User: How can an antibody grip a surface that mixes lysines and aspartates with exposed hydrocarbon? The target is a YCII-related domain-containing protein from Phycisphaerae.

Target: MPQFICFLEPSRPDLPENPSASETSAIDAHFAYYQKLLDKGSLHLAGRTHEPPYVGIMIYEAPTKEDAISIAAQDPAITKGVLKARVQVFQTALKQGD

Starting Fv: VH: DVQLQESGPSLVKPSQTLSLTCSVTGDSITKGLWSWIRKFPGNRLEYMGYVFSNGSTNYNPSLKSRISITRDTSKNQYYLDLNSVTTEDTATYYCANGFFYYWGQGTLVTVSA VL: DIVLTQSPATLSVTPGNSVSLSCRASQSVGRMLHWYQQKSHESPRLLIKFASERVSGIPSRFSGSGSGTDFTLSINSVETEDFGMYFCQQDVQDPDTFGGGTKLEIK

Structure prediction before any mutation:
């Protein structure tokens, strides 16, 4: 199945340092959303930087690029405007063995 | 092959707690997503909740004040507790895994005085 | 909650004929729409995932199509073992929800 990378960035520059209560709630829902994808077997890796520039990444499978974009668009952090997403086709070149 | 089997009482009185066990063989419950679903008389299916691989849970908001899903990884079992039942909780209860690829056989639980 | 509306509620068919079952979502679910079959006295069985991906072991006479809000399960040349209930299910937005079902019965 094809792989994709989603790049996530905060909609507001200081969000990771000073989130509002509503932004925190959206980020909690966002984490739960990707936990579900991980447990269903479509998410391979998710992570983020801990210093500026703040960026999150997810590497996941979907049948098509259109499906991959739809998966990102359904993320609660995206629907609530807390994060912005950009999705690209991805190919793993090297990976540490399990 | 993964197999799931529900067990527990078939009759529960109103206001009591409904407690069910799902016994899993063929895979570890520490992998993937493990669910409880019920089917009401009249064929309506309702998702109740699930436990994630990391042990956290997600519940249907309609049940969140009454439901608890727990697990015992050493026994490869996970559990449903539904508090304060009424006759409207009468249903066939299923445990299920993944995209619901594997379902238990289901167990009918009747709530009546 | 995302409501899934299945139609028709009952579909009578002579074995050998083809049928289509409809599922409509109250809001877009992308392709996160899955189809189950449940025969009398059995547990549900997953037939199609992600709108169109047939699960391993499911006969090729079953196919799915659609995206967004309108989905179809097609059964070409219905066989006697195909009679029973069919449910659609979405898992894009919590809580997961199921359609009300379509009963496929012999004409």
């Amino acid at each position: 199945m094809p792989q994709f990378i989603c790049f996530l960035e905060p909609s507001r520059p200081d969000l990771p340092e000073n989130p509002s209560a509503s932004e925190t709630s959206a980020i909690d829902a966002h984490f739960a959303y990707y936990q579900k994808l991980l447990d269903k077997g479509s998410l391979h890796l998710a992570g983020r930087t801990h210093e500026p520039p703040y960026v999150g990444i997810m590497i996941y499978e979907a049948p098509t690029k259109e499906d991959a974009i739809s998966i990102a668009a359904q993320d609660p952090a995206i629907t609530k405007g807390v994060l912005k997403a950009r999705v690209q086709v991805f190919q793993t070149a090297l990976k540490q063995g399990d | 092959d993964v197999q799931l089997q529900e067990s527990g009482p078939s009759l529960v009185k109103p206001s009591q707690t409904l407690s069910l066990t799902c016994s899993v063989t063929g895979d570890s419950i520490t992998k993937g997503l493990w669910s409880w679903i019920r089917k009401f008389p009249g064929n309506r299916l309702e998702y109740m909740g699930y436990v994630f691989s990391n042990g956290s849970t997600n519940y249907n908001p309609s049940l969140k004040s009454r439901i608890s899903i727990t697990r015992d990884t050493s026994k490869n079992q996970y559990y449903l507790d539904l508090n304060s039942v009424t006759t409207e909780d009468t249903a066939t209860y299923y445990c299920a895994n993944g995209f619901f690829y594997y379902w238990g056989q289901g167990t009918l639980v009747t709530v009546s005085a | 909650d995302i409501v899934l509306t299945q139609s028709p509620a009952t579909l009578s068919v002579t074995p050998g004929n083809s049928v289509s079952l409809s599922c409509r979502a109250s809001q877009s679910v992308g392709r996160m729409l899955h189809w189950y079959q449940q025969k009398s006295h059995e547990s549900p069985r997953l037939l199609i995932k992600f709108a169109s991906e047939r699960v391993s072991g499911i006969p090729s006479r079953f196919s799915g199509s659609g995206s967004g809000t309108d989905f179809t399960l097609s059964i070409n040349s219905v066989e006697t073992e195909d009679f029973g209930m069919y449910f659609c299910q979405q898992d894009v937005q919590d809580p997961d929800t199921f359609g009300g079902g379509t009963k496929l019965e012999i004409k």

Expert: It has to cover nonpolar groups while giving partners to the charges it takes out of water. All structures here, and every gain or loss in binding, are computed rather than measured. Numbering is sequential along each chain; binder residues carry VH or VL, and the rest are the target's.

User: Does VL p.Val92Leu leave affinity intact?

Expert: Predicted affinity actually increases. In CDR-L3, valine rests against Gln74 alone, whereas leucine also reaches Ser70 and Ile71, probably covering more of the helix with its extra carbon. VL Met32 gains contacts with Pro63 and Asp67, and VL Gln93 with Gln74. This becomes the current lead.

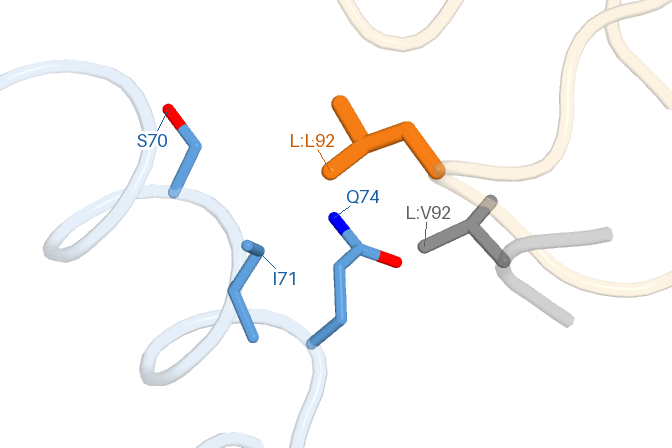
VL p.Val92Leu beside Ser70, Ile71 and Gln74, with the old side chain gray, the new orange and target residues blue. Throughout, dashed lines are the polar contacts of just the one model drawn; the discussion ignores those that don't recur across predictions.

User: Which way does binding move with VL p.Met32Phe?

Expert: Neither way appreciably, as modelled. This CDR-L1 residue keeps Asp67 and trades Pro63 for Ile71, while VH Phe99 loses Lys40. The ring seems to redistribute packing without improving it, so the current lead stays.

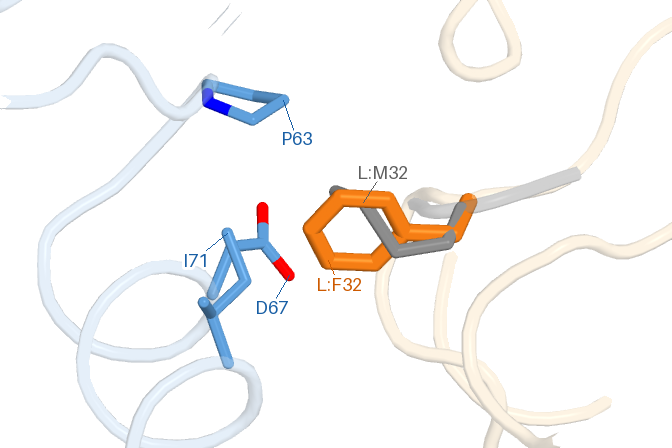
VL p.Met32Phe beside Pro63, Asp67 and Ile71.

User: How's binding affected by VH p.Phe99Val with VL p.Asp94Thr?

Expert: Very negatively, in the prediction, and no reliable complex emerges. In the current lead, the CDR-H3 phenylalanine lies against Lys40 and the CDR-L3 aspartate forms a salt bridge with Lys36. Either lost bulk or lost charge could be responsible.

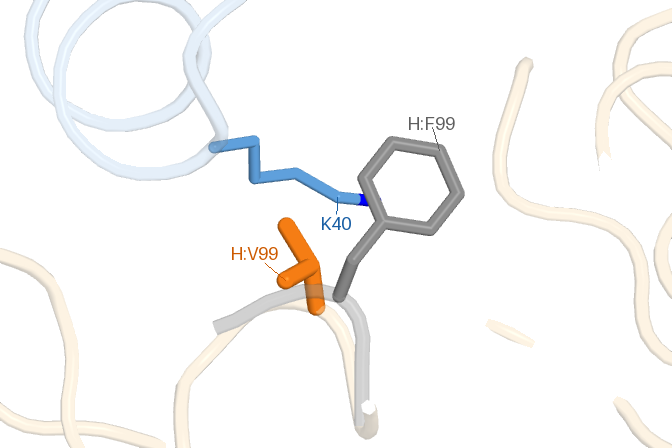
VH p.Phe99Val near Lys40, overlaid on the earlier pose.

User: Does affinity survive VL p.Asp91Asn with VL p.Gln93Tyr?

Expert: No, predicted affinity drops sharply, and the variant's placement is uncertain. Within CDR-L3, asparagine removes the charge that paired with Lys40, and tyrosine puts a bulky ring where glutamine met Gln74. Their effects cannot be separated.

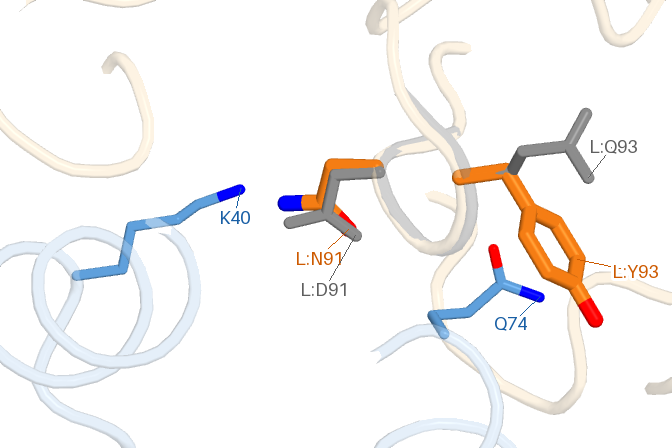
VL p.Asp91Asn and VL p.Gln93Tyr near Lys40 and Gln74, overlaid on the earlier pose.

User: What direction does binding take with VL p.Phe50Pro and VL p.Asp96Pro?

Expert: Steeply downward in the model, with no trustworthy arrangement to inspect. The CDR-L2 phenylalanine covered Met1 and Pro63, and the CDR-L3 aspartate paired with Lys36. Prolines supply neither aromatic surface nor charge, and may distort both loops.

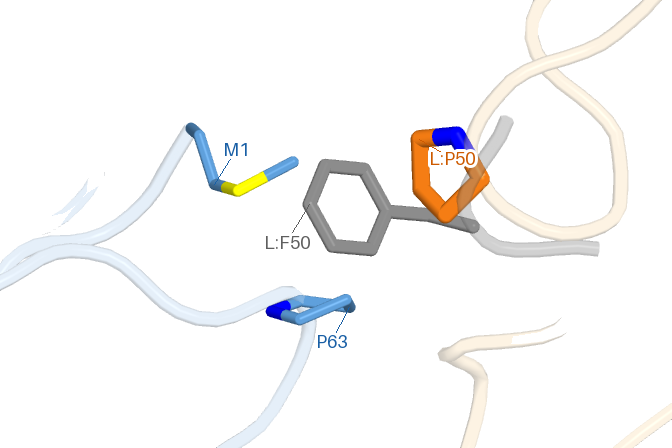
VL p.Phe50Pro near Met1 and Pro63, overlaid on the earlier pose.

User: How do VH p.Gly32Ser and VH p.Phe52Met affect binding?

Expert: Very positively, by prediction. In CDR-H2, methionine keeps the ring's contacts with Gln35 and Lys36 but exchanges Asp39 for Ala32; a flexible chain may follow this helix better. The CDR-H1 serine, like glycine, only grazes Asp39, though neither edit is tested alone.

Elsewhere, VH Leu33 gains Lys36, VL Met32 shifts from Pro63 and Asp67 to Ile71, and VL Asp96 loses its bridge to Lys36. Both edits enter the current lead.

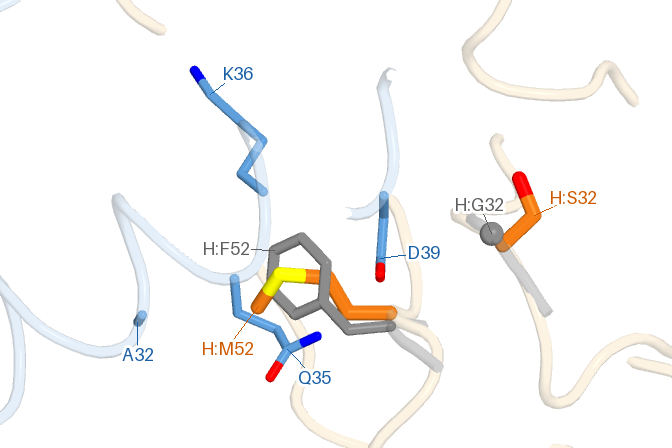
VH p.Phe52Met and VH p.Gly32Ser beside Ala32, Gln35, Lys36 and Asp39.

User: Is affinity preserved with VH p.Ser53Pro and VL p.Phe50Leu?

Expert: No, computed affinity falls heavily, leaving the new contacts unknown. The CDR-H2 serine hydrogen-bonds to Gln35 and Asp39, with a backbone bond to Asp39 too; proline has neither a hydroxyl nor an amide hydrogen. Leucine may also cover Met1 and Pro63 less well than phenylalanine.

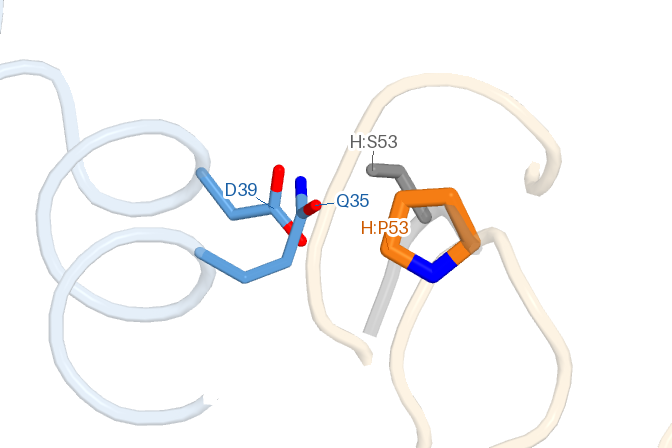
VH p.Ser53Pro near Gln35 and Asp39, overlaid on the earlier pose.

User: Where does binding go with VH p.Tyr50Glu and VL p.Leu92Pro?

Expert: Far downward, as predicted. The CDR-H2 glutamate retains tyrosine's contact with Lys36 and adds a salt bridge. Proline, however, abandons Ser70 and Ile71 and scarcely reaches Gln74. VL Arg31 also loses packing against Asp67, while VL Met32 regains Pro63. The lost packing plausibly outweighs any benefit from the new charge pair.

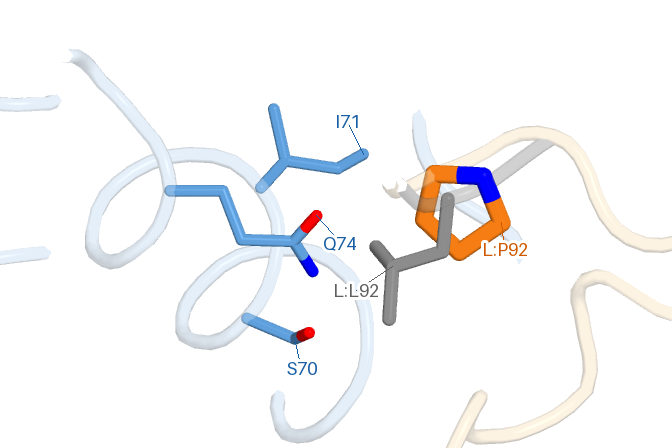
VL p.Leu92Pro beside Ser70, Ile71 and Gln74.

User: How does binding respond to VL p.Arg31Ser with VL p.Glu53Gln?

Expert: Positively, in the model. In CDR-L1, serine preserves arginine's Pro63 contact and backbone hydrogen bond to Asp67, and replaces packing against that aspartate with another hydrogen bond. A short hydroxyl may suit this carboxylate well. The CDR-L2 glutamine removes a charge and only brushes Met1, as glutamate did, and now Pro63. Either edit could contribute, and the current lead takes both.

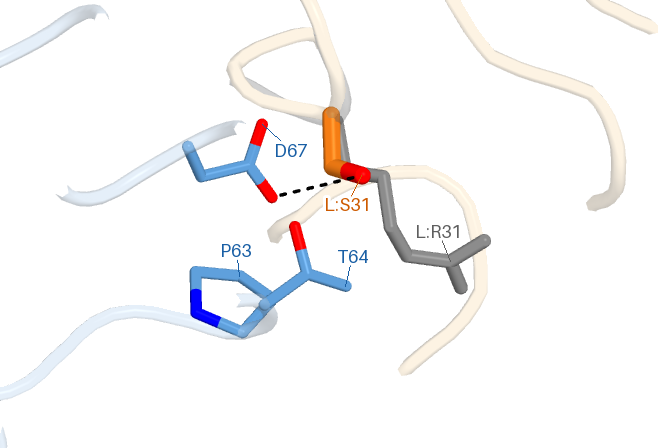
VL p.Arg31Ser beside Pro63, Thr64 and Asp67.

User: Does affinity hold with VL p.Leu92Asp and VL p.Asp94Glu?

Expert: No, expected affinity is much lower. Aspartate hydrogen-bonds to Gln74 but gives up leucine's packing along the helix, while glutamate maintains the Lys36 bridge. VH Leu33 loses Lys36, VH Asn54 its bond to Gln35, and VL Gln93 its Gln74 contact. Polar bonds may be poor compensation for nonpolar cover, or the longer acid may shift the fit.

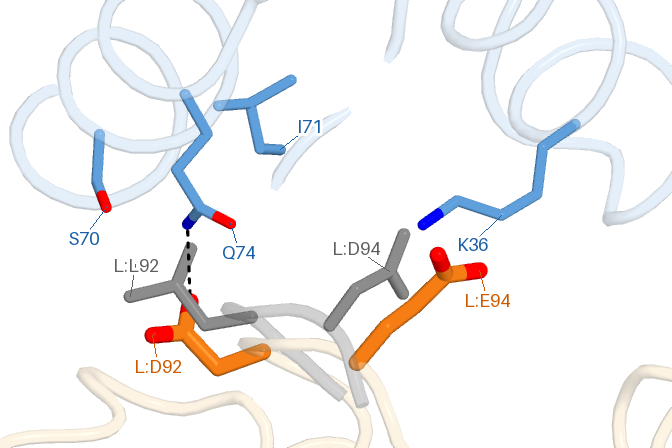
VL p.Leu92Asp and VL p.Asp94Glu beside Lys36, Ser70, Ile71 and Gln74.

User: Which way do VH p.Leu33Glu and VH p.Tyr50Phe send binding?

Expert: Sharply downward, computationally. The CDR-H1 leucine lay against Lys36 and Asp39; glutamate keeps only Asp39, bringing like charges together. Phenylalanine still meets Lys36, so repulsion is the likelier cause, although tyrosine's hydroxyl could matter.

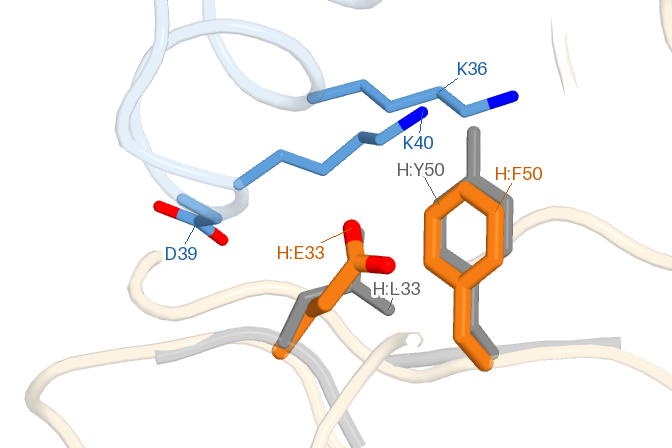
VH p.Leu33Glu and VH p.Tyr50Phe beside Lys36, Asp39 and Lys40.

User: What do VL p.Gln53Leu and VL p.Asp91Trp do to binding?

Expert: They are predicted to weaken it greatly. Leucine remains peripheral, near Met1. Tryptophan forfeits the Lys40 salt bridge and merely skims Lys36, Leu37, Lys40 and Ser42, while VL Gln93 loses Gln74. Lys40 gains a bridge to VL Asp96 and contact with VH Leu33, apparently without making up the loss.

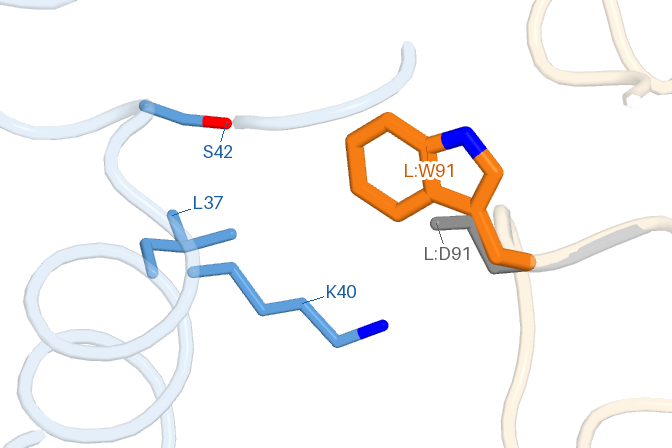
VL p.Asp91Trp beside Leu37, Lys40 and Ser42.

User: Do VL p.Leu92Val and VL p.Asp94Asn leave affinity intact?

Expert: No, modelled affinity plunges, with no dependable structure. Valine shortens the side chain that spanned Ser70, Ile71 and Gln74, and asparagine cannot form a salt bridge with Lys36. The starting design docks with valine, which casts suspicion on the lost charge.

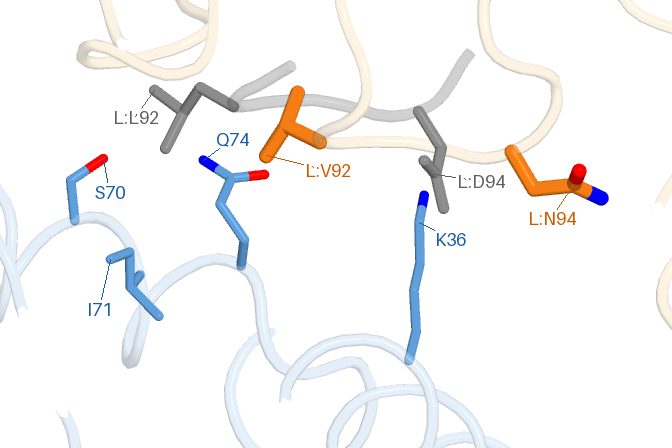
VL p.Leu92Val and VL p.Asp94Asn near Lys36, Ser70, Ile71 and Gln74, overlaid on the earlier pose.

User: In which direction does binding shift with VH p.Asn54Ser and VH p.Gly98Tyr?

Expert: Strongly downward, by prediction, and the geometry is unresolved. The CDR-H2 asparagine hydrogen-bonded to Gln35, which serine may not reach. The CDR-H3 glycine hardly met Lys40, but tyrosine could crowd that space or reshape the loop.

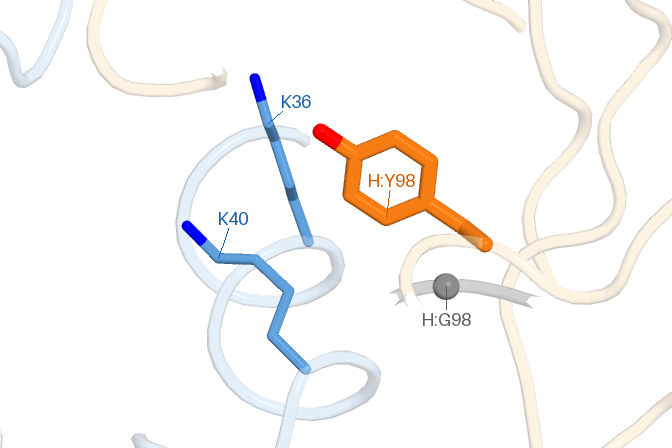
VH p.Gly98Tyr near Lys36 and Lys40.

User: How's binding affected by VL p.Leu92Tyr with VL p.Asp94Gln?

Expert: Very negatively, as computed. Tyrosine may be too large for leucine's place against Ser70, Ile71 and Gln74, and glutamine removes the charge facing Lys36. Without a credible docking, both explanations remain tentative.

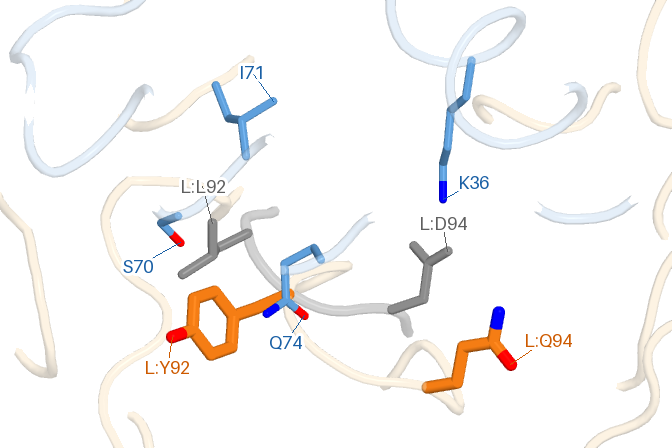
VL p.Leu92Tyr and VL p.Asp94Gln near Lys36, Ser70, Ile71 and Gln74.

User: Which design comes out best?

Expert: The current lead, carrying VH p.Gly32Ser, VH p.Phe52Met, VL p.Arg31Ser, VL p.Glu53Gln and VL p.Val92Leu. It is predicted to bind far better than the start, with a confidently modelled interface.

Final Fv: VH: DVQLQESGPSLVKPSQTLSLTCSVTGDSITKSLWSWIRKFPGNRLEYMGYVMSNGSTNYNPSLKSRISITRDTSKNQYYLDLNSVTTEDTATYYCANGFFYYWGQGTLVTVSA VL: DIVLTQSPATLSVTPGNSVSLSCRASQSVGSMLHWYQQKSHESPRLLIKFASQRVSGIPSRFSGSGSGTDFTLSINSVETEDFGMYFCQQDLQDPDTFGGGTKLEIK

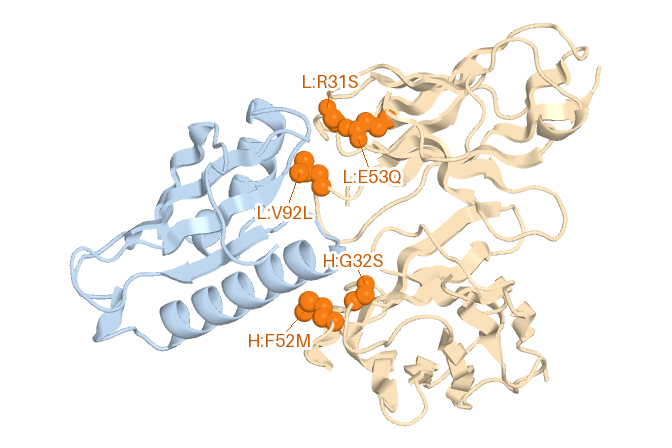
The final complex, with the target pale blue, the binder pale orange and changed side chains as orange spheres.

User: What does this target want from a binder?

Expert: The predictions favor aspartates at VL 91 and VL 94, facing Lys40 and Lys36, with VH Leu33, VH Tyr50, flexible VH Met52 and VH Phe99 packed around those lysines. They favor small hydrogen-bonding residues at VH 53 and VH 54 for the Gln35 and Asp39 patch, and at VL 31 for Asp67. Nonpolar cover comes from VL Met32, VL Phe50 and VL Leu92, whose reach to Ile71 accompanies the only gain traced to a single edit.

They argue against an acid beside Asp39, neutralizing either lysine's partner, prolines in the contacting loops, and shrinking, charging or enlarging VL Leu92. Those warnings rest mostly on paired edits, so individual blame remains an inference.